The target is a TetR family transcriptional regulator from Mycobacteriaceae.

Target sequence: MASTNGDRRGPGRPPNPQRARERQRTLTEAAALEFAEKGYHKASITDITQRAGAGRGTFYLYFDTKRDALDAVIDSYFQRTLAAVNDTSDLSGNAGDFEQHLRTVFTRLFDMLDNSPEIMQVILREGLLDSAMTKRMFGILDLIESVNIIIIEQARVDGTITSAVDATFLAHAITGLSMAATLKAVRGELTGDAREAYIDSFIELVRSITTIPPALANS

Starting minibinder: RKKLRRKILKELLAKVMNYRGVDYEYDDDDSDEDLIDFLNSDYDADNPITQDLKQIIRKYLKAD

Modelled complex:
């Protein structure tokens, strides 16, 4: 089955979605390494394809421009973050489930930073490259916060969060502390016991604002 | 509560469109039709973020 080179222009699918997704992932990873090492402007499509073990023509099967590859690198961080936040397998309506959810999210975010540090290096260097990229970065943050708001509201409905804490404020607080943790980790901080202590302190802070103390609940 | 959740999901749809550079305005008077049309469309089918967001919308639209 033939498809057009219009994956980004409308309907239609690559003939082999699994192979196409894998190849695009490999090119995106190579792009992240090149952008992290050289910066966006000095990195070349030829360098990206050589690192990926692909021909230059292969790049153009998946990306129209070098800028599309940069967008894909940044989006890959967002996709991983979104997947971690939206994995609500720990939420069963029981007390403590929201705290466990957040611990799982932090564990996965730290794993991402440990295993693919070049992506965050690209975000910090290139995330404000121009007005279009700045708008994209703020849009990504807004999307992550909106998903957190939905999850928090559902946790209140099912009784996991018992306080009247404002869901928008809690989502902002989670996002802000997550960003602070990320910046510390990029600097080589928050490893080993220090990481666990940070997560424990964050969870305790969230607990203090998401649950009514037992003495007040029994009044 | 169902009404608040659907409002939040419609706002999420608008943010997805804005993230993709499409000028889209959420209107409180709109029915759920835009959400349903988005979920059933092939819009941006190869973008994993858009597909993940469709799954999120489906999940919480059904939670009622």
């Amino acid at each position: 089955m033939a498809s057009t080179n219009g994956d980004r222009r409308g309907p239609g699918r690559p003939p082999n979605p699994q192979r196409a997704r894998e190849r695009q992932r490999t090119l995106t990873e190579a792009a992240a390494l090149e952008f992290a090492e050289k910066g966006y402007h000095k990195a070349s499509i030829t360098d990206i394809t050589q690192r990926a073990g692909a021909g230059r023509g292969t790049f153009y099967l998946y990306f129209d421009t070098k800028r599309d590859a940069l967008d894909a690198v940044i989006d890959s961080y967002f996709q991983r973050t979104l997947a971690a936040v939206n994995d609500t397998s720990d939420l069963s309506g029981n007390a403590g489930d929201f705290e466990q959810h957040l611990r799982t999210v932090f564990t996965r975010l730290f794993d991402m930073l440990d295993n693919s540090p070049e992506i965050m290096q690209v975000i910090l260097r290139e995330g404000l490259l121009d007005s279009a990229m700045t708008k994209r970065m703020f849009g990504i943050l807004d999307l992550i916060e909106s998903v957190n708001i939905i999850i928090i509201e559902q946790a209140r409905v099912d009784g996991t969060i018992t306080s009247a804490v404002d869901a928008t404020f809690l989502a902002h607080a989670i996002t802000g502390l997550s960003m602070a943790a990320t910046l510390k980790a990029v600097r080589g901080e928050l490893t080993g016991d220090a990481r666990e202590a940070y997560i424990d302190s964050f969870i305790e802070l969230v607990r203090s604002i998401t649950t009514i103390p037992p003495a007040l609940a029994n009044s | 509560r169902k009404k608040l959740r659907r409002k939040i999901l419609k706002e999420l749809l608008a943010k997805v469109m804005n993230y993709r550079g499409v000028d889209y305005e959420y209107d409180d008077d709109d029915s759920d039709e835009d959400l349903i049309d988005f979920l059933n469309s092939d819009y941006d089918a190869d973008n994993p973020i858009t597909q993940d967001l469709k799954q999120i919308i489906r999940k919480y639209l059904k939670a009622d």

Every structure and binding outcome here is a computer prediction, with nothing measured in the lab.

In round 1, introducing p.Lys15Ile into the binder's first helix lowers its predicted affinity. The swap trades a long, positively charged side chain for a branched, oily one. Neither version can be placed reliably on the target, so there are no contacts to explain the drop. The starting design remains the parent, the best design so far and the base for the next swap.

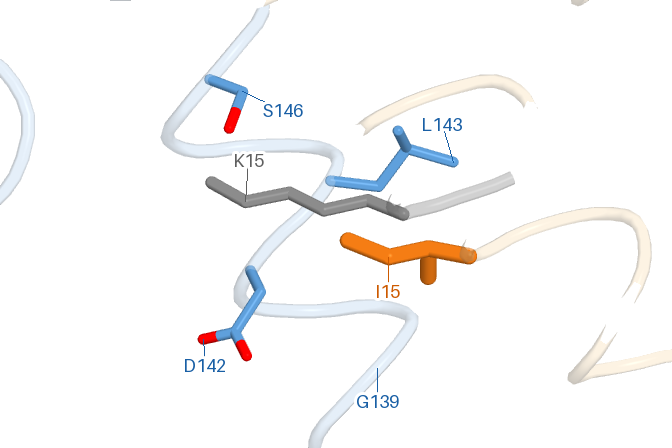
The p.Lys15Ile swap, with the old side chain in gray, the new one in orange, and target residues Gly139, Asp142, Leu143 and Ser146 in blue. Dashes in these pictures mark polar contacts in a single prediction; the description keeps to bonds found in a majority of the models.

Round 2 puts p.Gln51Glu into the third helix, and the variant is expected to roughly match the parent as a binder. Glutamate keeps the shape of glutamine while adding a negative charge. How the binder sits on the target is still uncertain, and the swap is set aside.

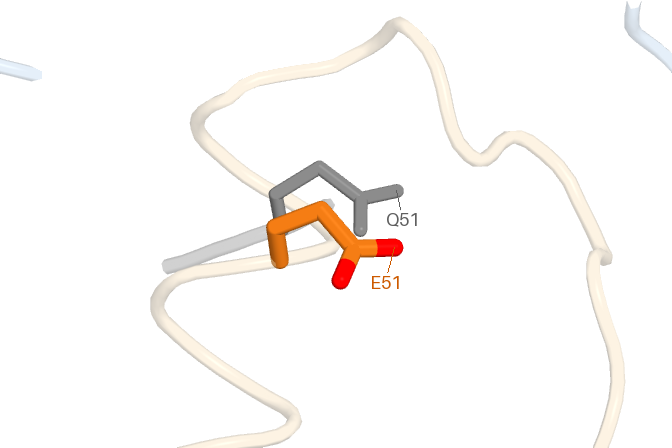
The p.Gln51Glu swap, with no target residue near enough to be drawn.

Round 3 assesses p.Leu53Ile, also in the third helix, and the binder is predicted to outperform the parent. The complex now has a credible arrangement, with binder Ile53 resting against the target's Leu82 and Leu143. Isoleucine is as large and hydrophobic as leucine but branches closer to the backbone, which may fit these leucines better. With no reliable earlier structure to compare, that reading is tentative. This variant becomes the parent.

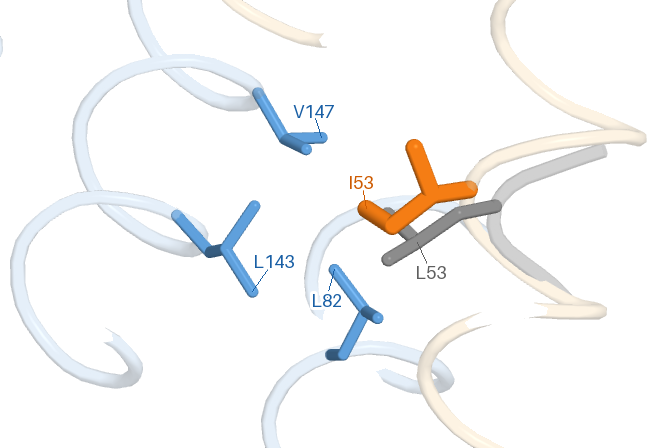
The p.Leu53Ile swap beside target residues Leu82, Leu143 and Val147.

Introduce p.Lys15Trp in round 4, and what you get is a decline in modeled binding. The parent's Lys15 lies against target Asp142 and Leu143 and hydrogen-bonds to Ser146. Tryptophan instead touches the target's Phe78, Gly139 and Leu143, with a hydrogen bond to the Gly139 backbone.

Its neighbors change too. Binder Leu12 gains contact with target Leu143 as binder Val16 loses it, and binder Tyr19 parts from target Gly139 and Ile140. The bulky ring may crowd the tyrosine, and neither tryptophan nor the earlier isoleucine offers lysine's charged tip to this polar spot. Lys15 stays.

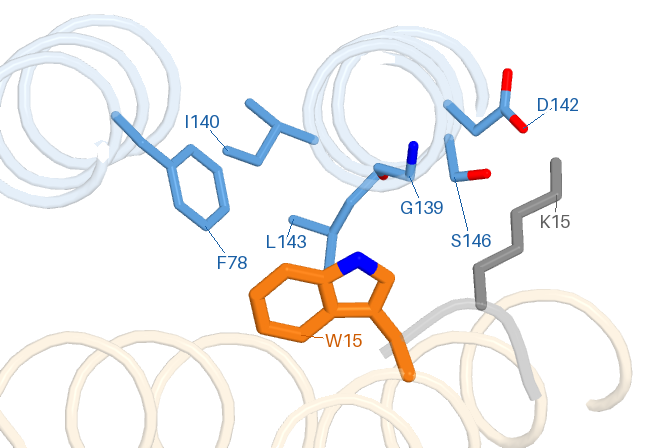
The p.Lys15Trp swap among target residues Phe78, Gly139, Ile140, Asp142, Leu143 and Ser146.

As a result of p.Tyr19Gln in round 5, predicted affinity is lost. From the first helix, the binder's Tyr19 hydrogen-bonds to target Asp75 and spreads across Arg136, Gly139, Ile140 and Leu143. Glutamine reaches only Gly139.

Elsewhere, binder Ile8 picks up target Glu153, and binder Lys59 bonds to the backbone of target Asn86. But the binder's Lys15, Val16 and Ile49 lose the target's Asp142, Leu143 and Gln79, respectively. A broad ring with a polar tip seems well suited to this mixed surface, and the parent keeps its tyrosine.

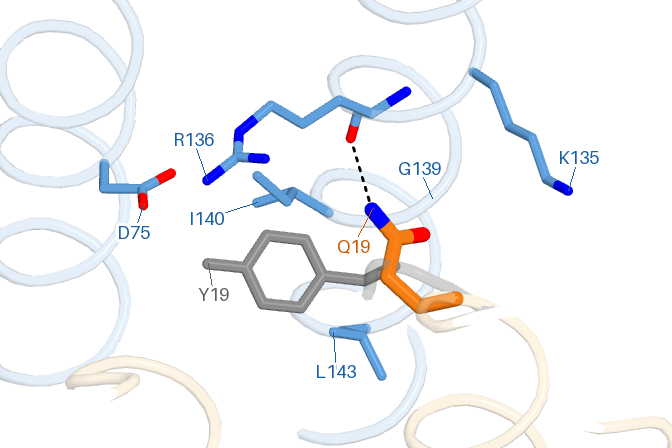
The p.Tyr19Gln swap with target residues Asp75, Lys135, Arg136, Gly139, Ile140 and Leu143.

Round 6 models p.Ile49Val, which appears to impair computed binding. Near the start of the third helix, binder Ile49 meets the target's Asp75, Phe78 and Gln79. Valine, one carbon smaller, holds on to Gln79 alone. It probably lacks the reach to fill this space, and the swap is dropped.

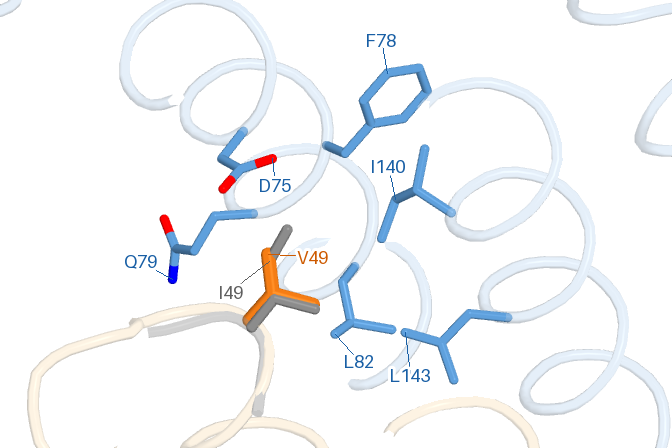
The p.Ile49Val swap near target residues Asp75, Phe78, Gln79 and Leu82.

In round 7, introducing p.Asp52Ile into the third helix raises predicted affinity. The aspartate's hydrogen bond to target Gln79 gives way to nonpolar contact with target Leu82 and Ala83. Binder Lys59 also gains hydrogen bonds to the side chain and backbone of target Asn86, while binder Tyr19 loses its packing against target Asp75. Covering an oily patch is plausibly worth more here than a polar bond that competes with water. Ile52 joins Ile53 in the parent.

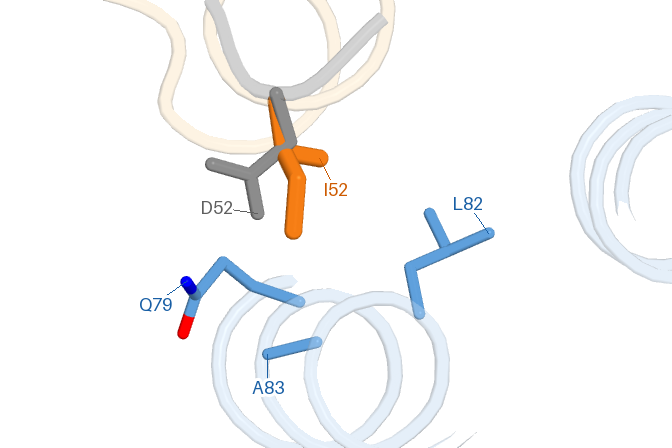
The p.Asp52Ile swap facing target residues Gln79, Leu82 and Ala83.

With p.Ile8Leu in round 8, the parent is outperformed by a wide predicted margin. Binder Ile8, in the first helix, touches the target's Ile150 and Glu153. Leucine keeps both and extends to target Ile149, while binder Leu4 now meets target Glu153 as well. Leucine branches farther from the backbone and generally sits more comfortably in a helix, and either property could contribute. The swap is carried forward.

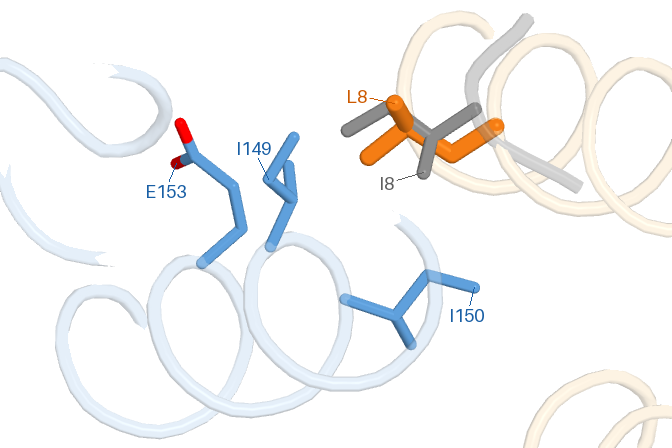
The p.Ile8Leu swap alongside target residues Ile149, Ile150 and Glu153.

Round 9 assesses p.Arg5Lys, and in the prediction the binder performs much like the parent. The arginine, early in the first helix, only grazes target Gln154, whereas lysine forms a hydrogen bond with it. The positive charge is unchanged, and the new bond seems to add little. The parent retains Arg5.

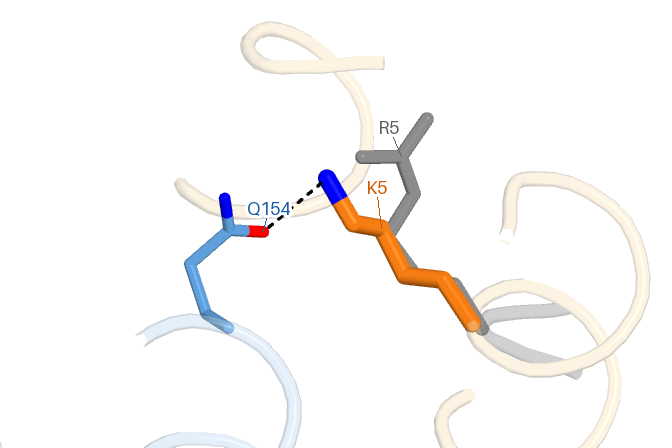
The p.Arg5Lys swap next to target residue Gln154.

Make the p.Asp46Gly swap in round 10, and you get no real shift in computed binding. This binder loop position has no lasting contact with the target as either aspartate or glycine, which may be why removing the side chain matters so little. The parent is unchanged.

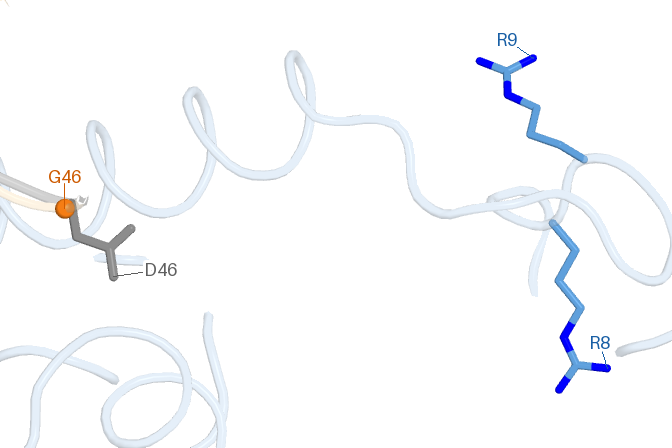
The p.Asp46Gly swap with target residues Arg8 and Arg9.

Round 11 repeats p.Lys15Trp on the current parent, and a great deal of predicted affinity is lost as a result. The lysine's contact with target Asp142 and hydrogen bond to Ser146 disappear again. Tryptophan bonds to the backbone of target Gly139 and leans on Gly139, Ile140 and Leu143.

Binder Ile52 gains target Gln79, but binder Leu8 loses target Glu153, and binder Tyr19 once more lets go of target Gly139 and Ile140. The repeat suggests that the two rings compete for the same surface. The parent keeps Lys15.

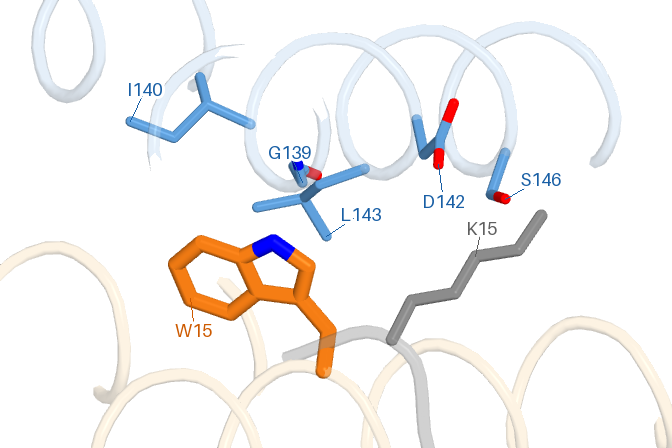
The p.Lys15Trp swap beside target residues Gly139, Ile140, Asp142, Leu143 and Ser146.

The swap modeled in round 12 is p.Ile56Ser, and it is predicted to weaken binding. Binder Ile56, on the third helix, sits against the target's Asn86 and Val147. Serine hydrogen-bonds to Asn86 but no longer reaches Val147. Binder Ile52 adds contact with target Gln79 and Asn86, while binder Lys59 loses its bond to that asparagine's side chain. A small polar group apparently cannot replace the hydrophobic bulk, so Ile56 stays.

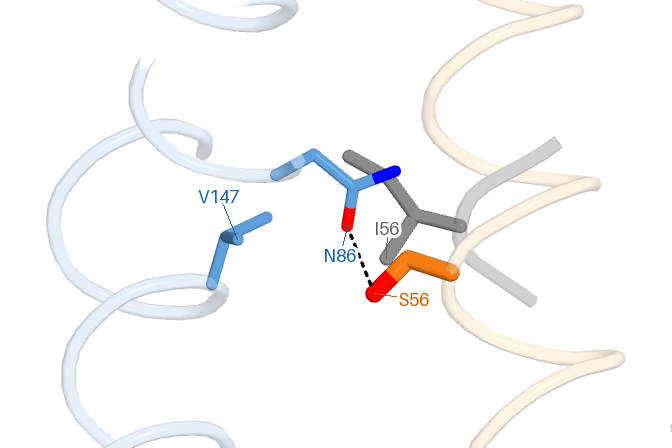
The p.Ile56Ser swap near target residues Asn86 and Val147.

Introducing p.Ile49Asn in round 13 sharply lowers predicted affinity. In this parent, Ile49 touches the target's Asp75, Gln79 and Leu82. Asparagine keeps the latter two and bonds to the Gln79 backbone, but loses Asp75. Binder Tyr19 also slips off target Gly139. Together with the valine result, this suggests the position needs both reach and hydrophobicity, since partly burying an amide can cost more than a hydrogen bond repays. The swap is not kept.

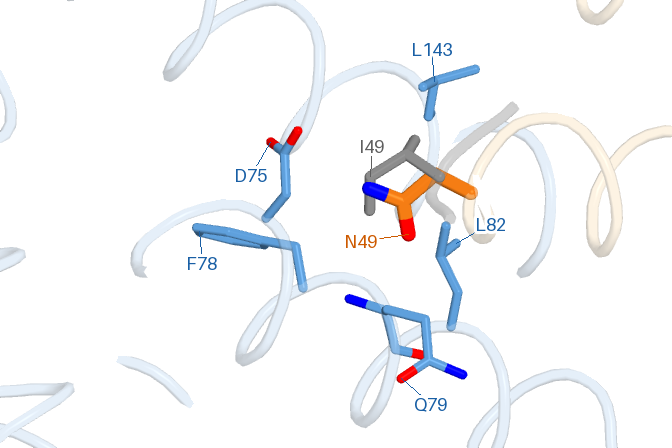
The p.Ile49Asn swap among target residues Asp75, Phe78, Gln79, Leu82 and Leu143.

When p.Arg1Ser and p.Leu61Lys go in together in round 14, the variant is expected to bind better than the parent. At the binder's N-terminus, Arg1 rests on target Val157, which serine merely brushes. Binder position 61, in the third helix, makes no persistent target contact before or after.

The gains appear elsewhere: binder Asn47 hydrogen-bonds to target Asp75, binder Pro48 settles against the same aspartate, and binder Ile52 reaches target Gln79. Contacts at the swapped sites don't explain the improvement, and neither swap can be credited alone. Both are carried forward.

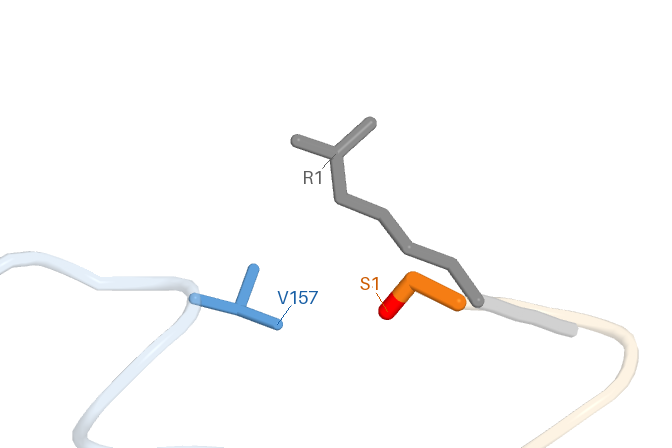
The p.Arg1Ser swap beside target residue Val157.

Round 15 assesses p.Leu12Ala, and the binder is predicted to fall far short of the parent. Binder Leu12, midway along the first helix, nestles against the target's Val147 and Ile150. With only alanine's methyl group there, the binder can no longer be placed with confidence. The leucine likely serves as a hydrophobic anchor, and it stays.

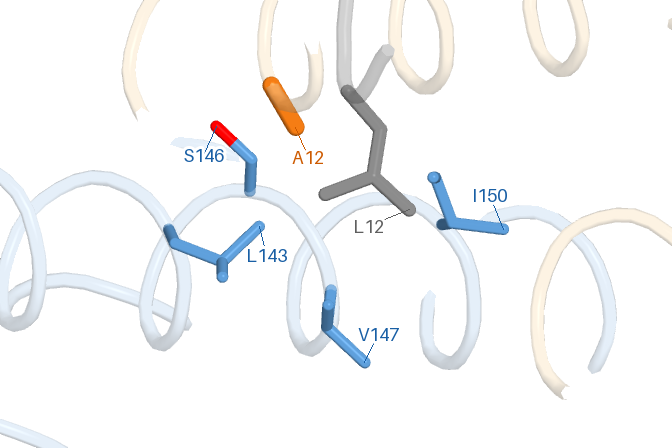
The p.Leu12Ala swap facing target residues Leu143, Ser146, Val147 and Ile150.

The best design overall comes from round 14 and carries p.Arg1Ser, p.Ile8Leu, p.Asp52Ile, p.Leu53Ile and p.Leu61Lys. It is predicted to bind far better than the start, with a confidently modeled interface.

Its sequence: SKKLRRKLLKELLAKVMNYRGVDYEYDDDDSDEDLIDFLNSDYDADNPITQIIKQIIRKYKKAD

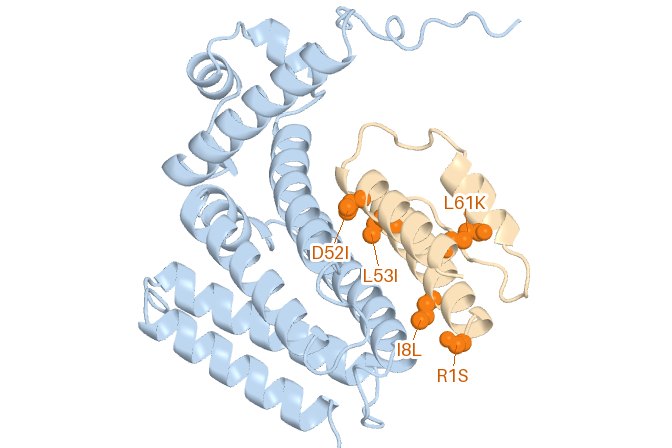
The whole final complex, with the target in pale blue, the binder in pale orange, and side chains that differ from the start as orange spheres.

For this target, the predictions favor a binder whose first and third helices present a well-fitted hydrophobic face. On the first helix, that means leucines at positions 8 and 12, which between them cover the target's Val147, Ile149 and Ile150. On the third, it means isoleucines at 49, 52, 53 and 56, covering the surface around target Phe78, Leu82, Ala83, Leu143 and Val147. Shape matters as well as oiliness: leucine is preferred to isoleucine at binder position 8, and the reverse holds at 53.

Around that core, the predictions favor lysine at binder position 15, beside target Asp142 and Ser146, and tyrosine at 19, spanning from target Asp75 to Ile140 and Leu143. The binder's Asn47 and Lys59 add modeled hydrogen bonds, though neither is tested directly. The swaps tried at binder positions 5, 46 and 51 make little difference.

What the predictions discourage is shrinking the binder's side chains at 12, 19, 49 or 56, making 49 or 56 polar, or putting isoleucine or tryptophan at 15. In these models, a new hydrogen bond does not make up for lost hydrophobic fit.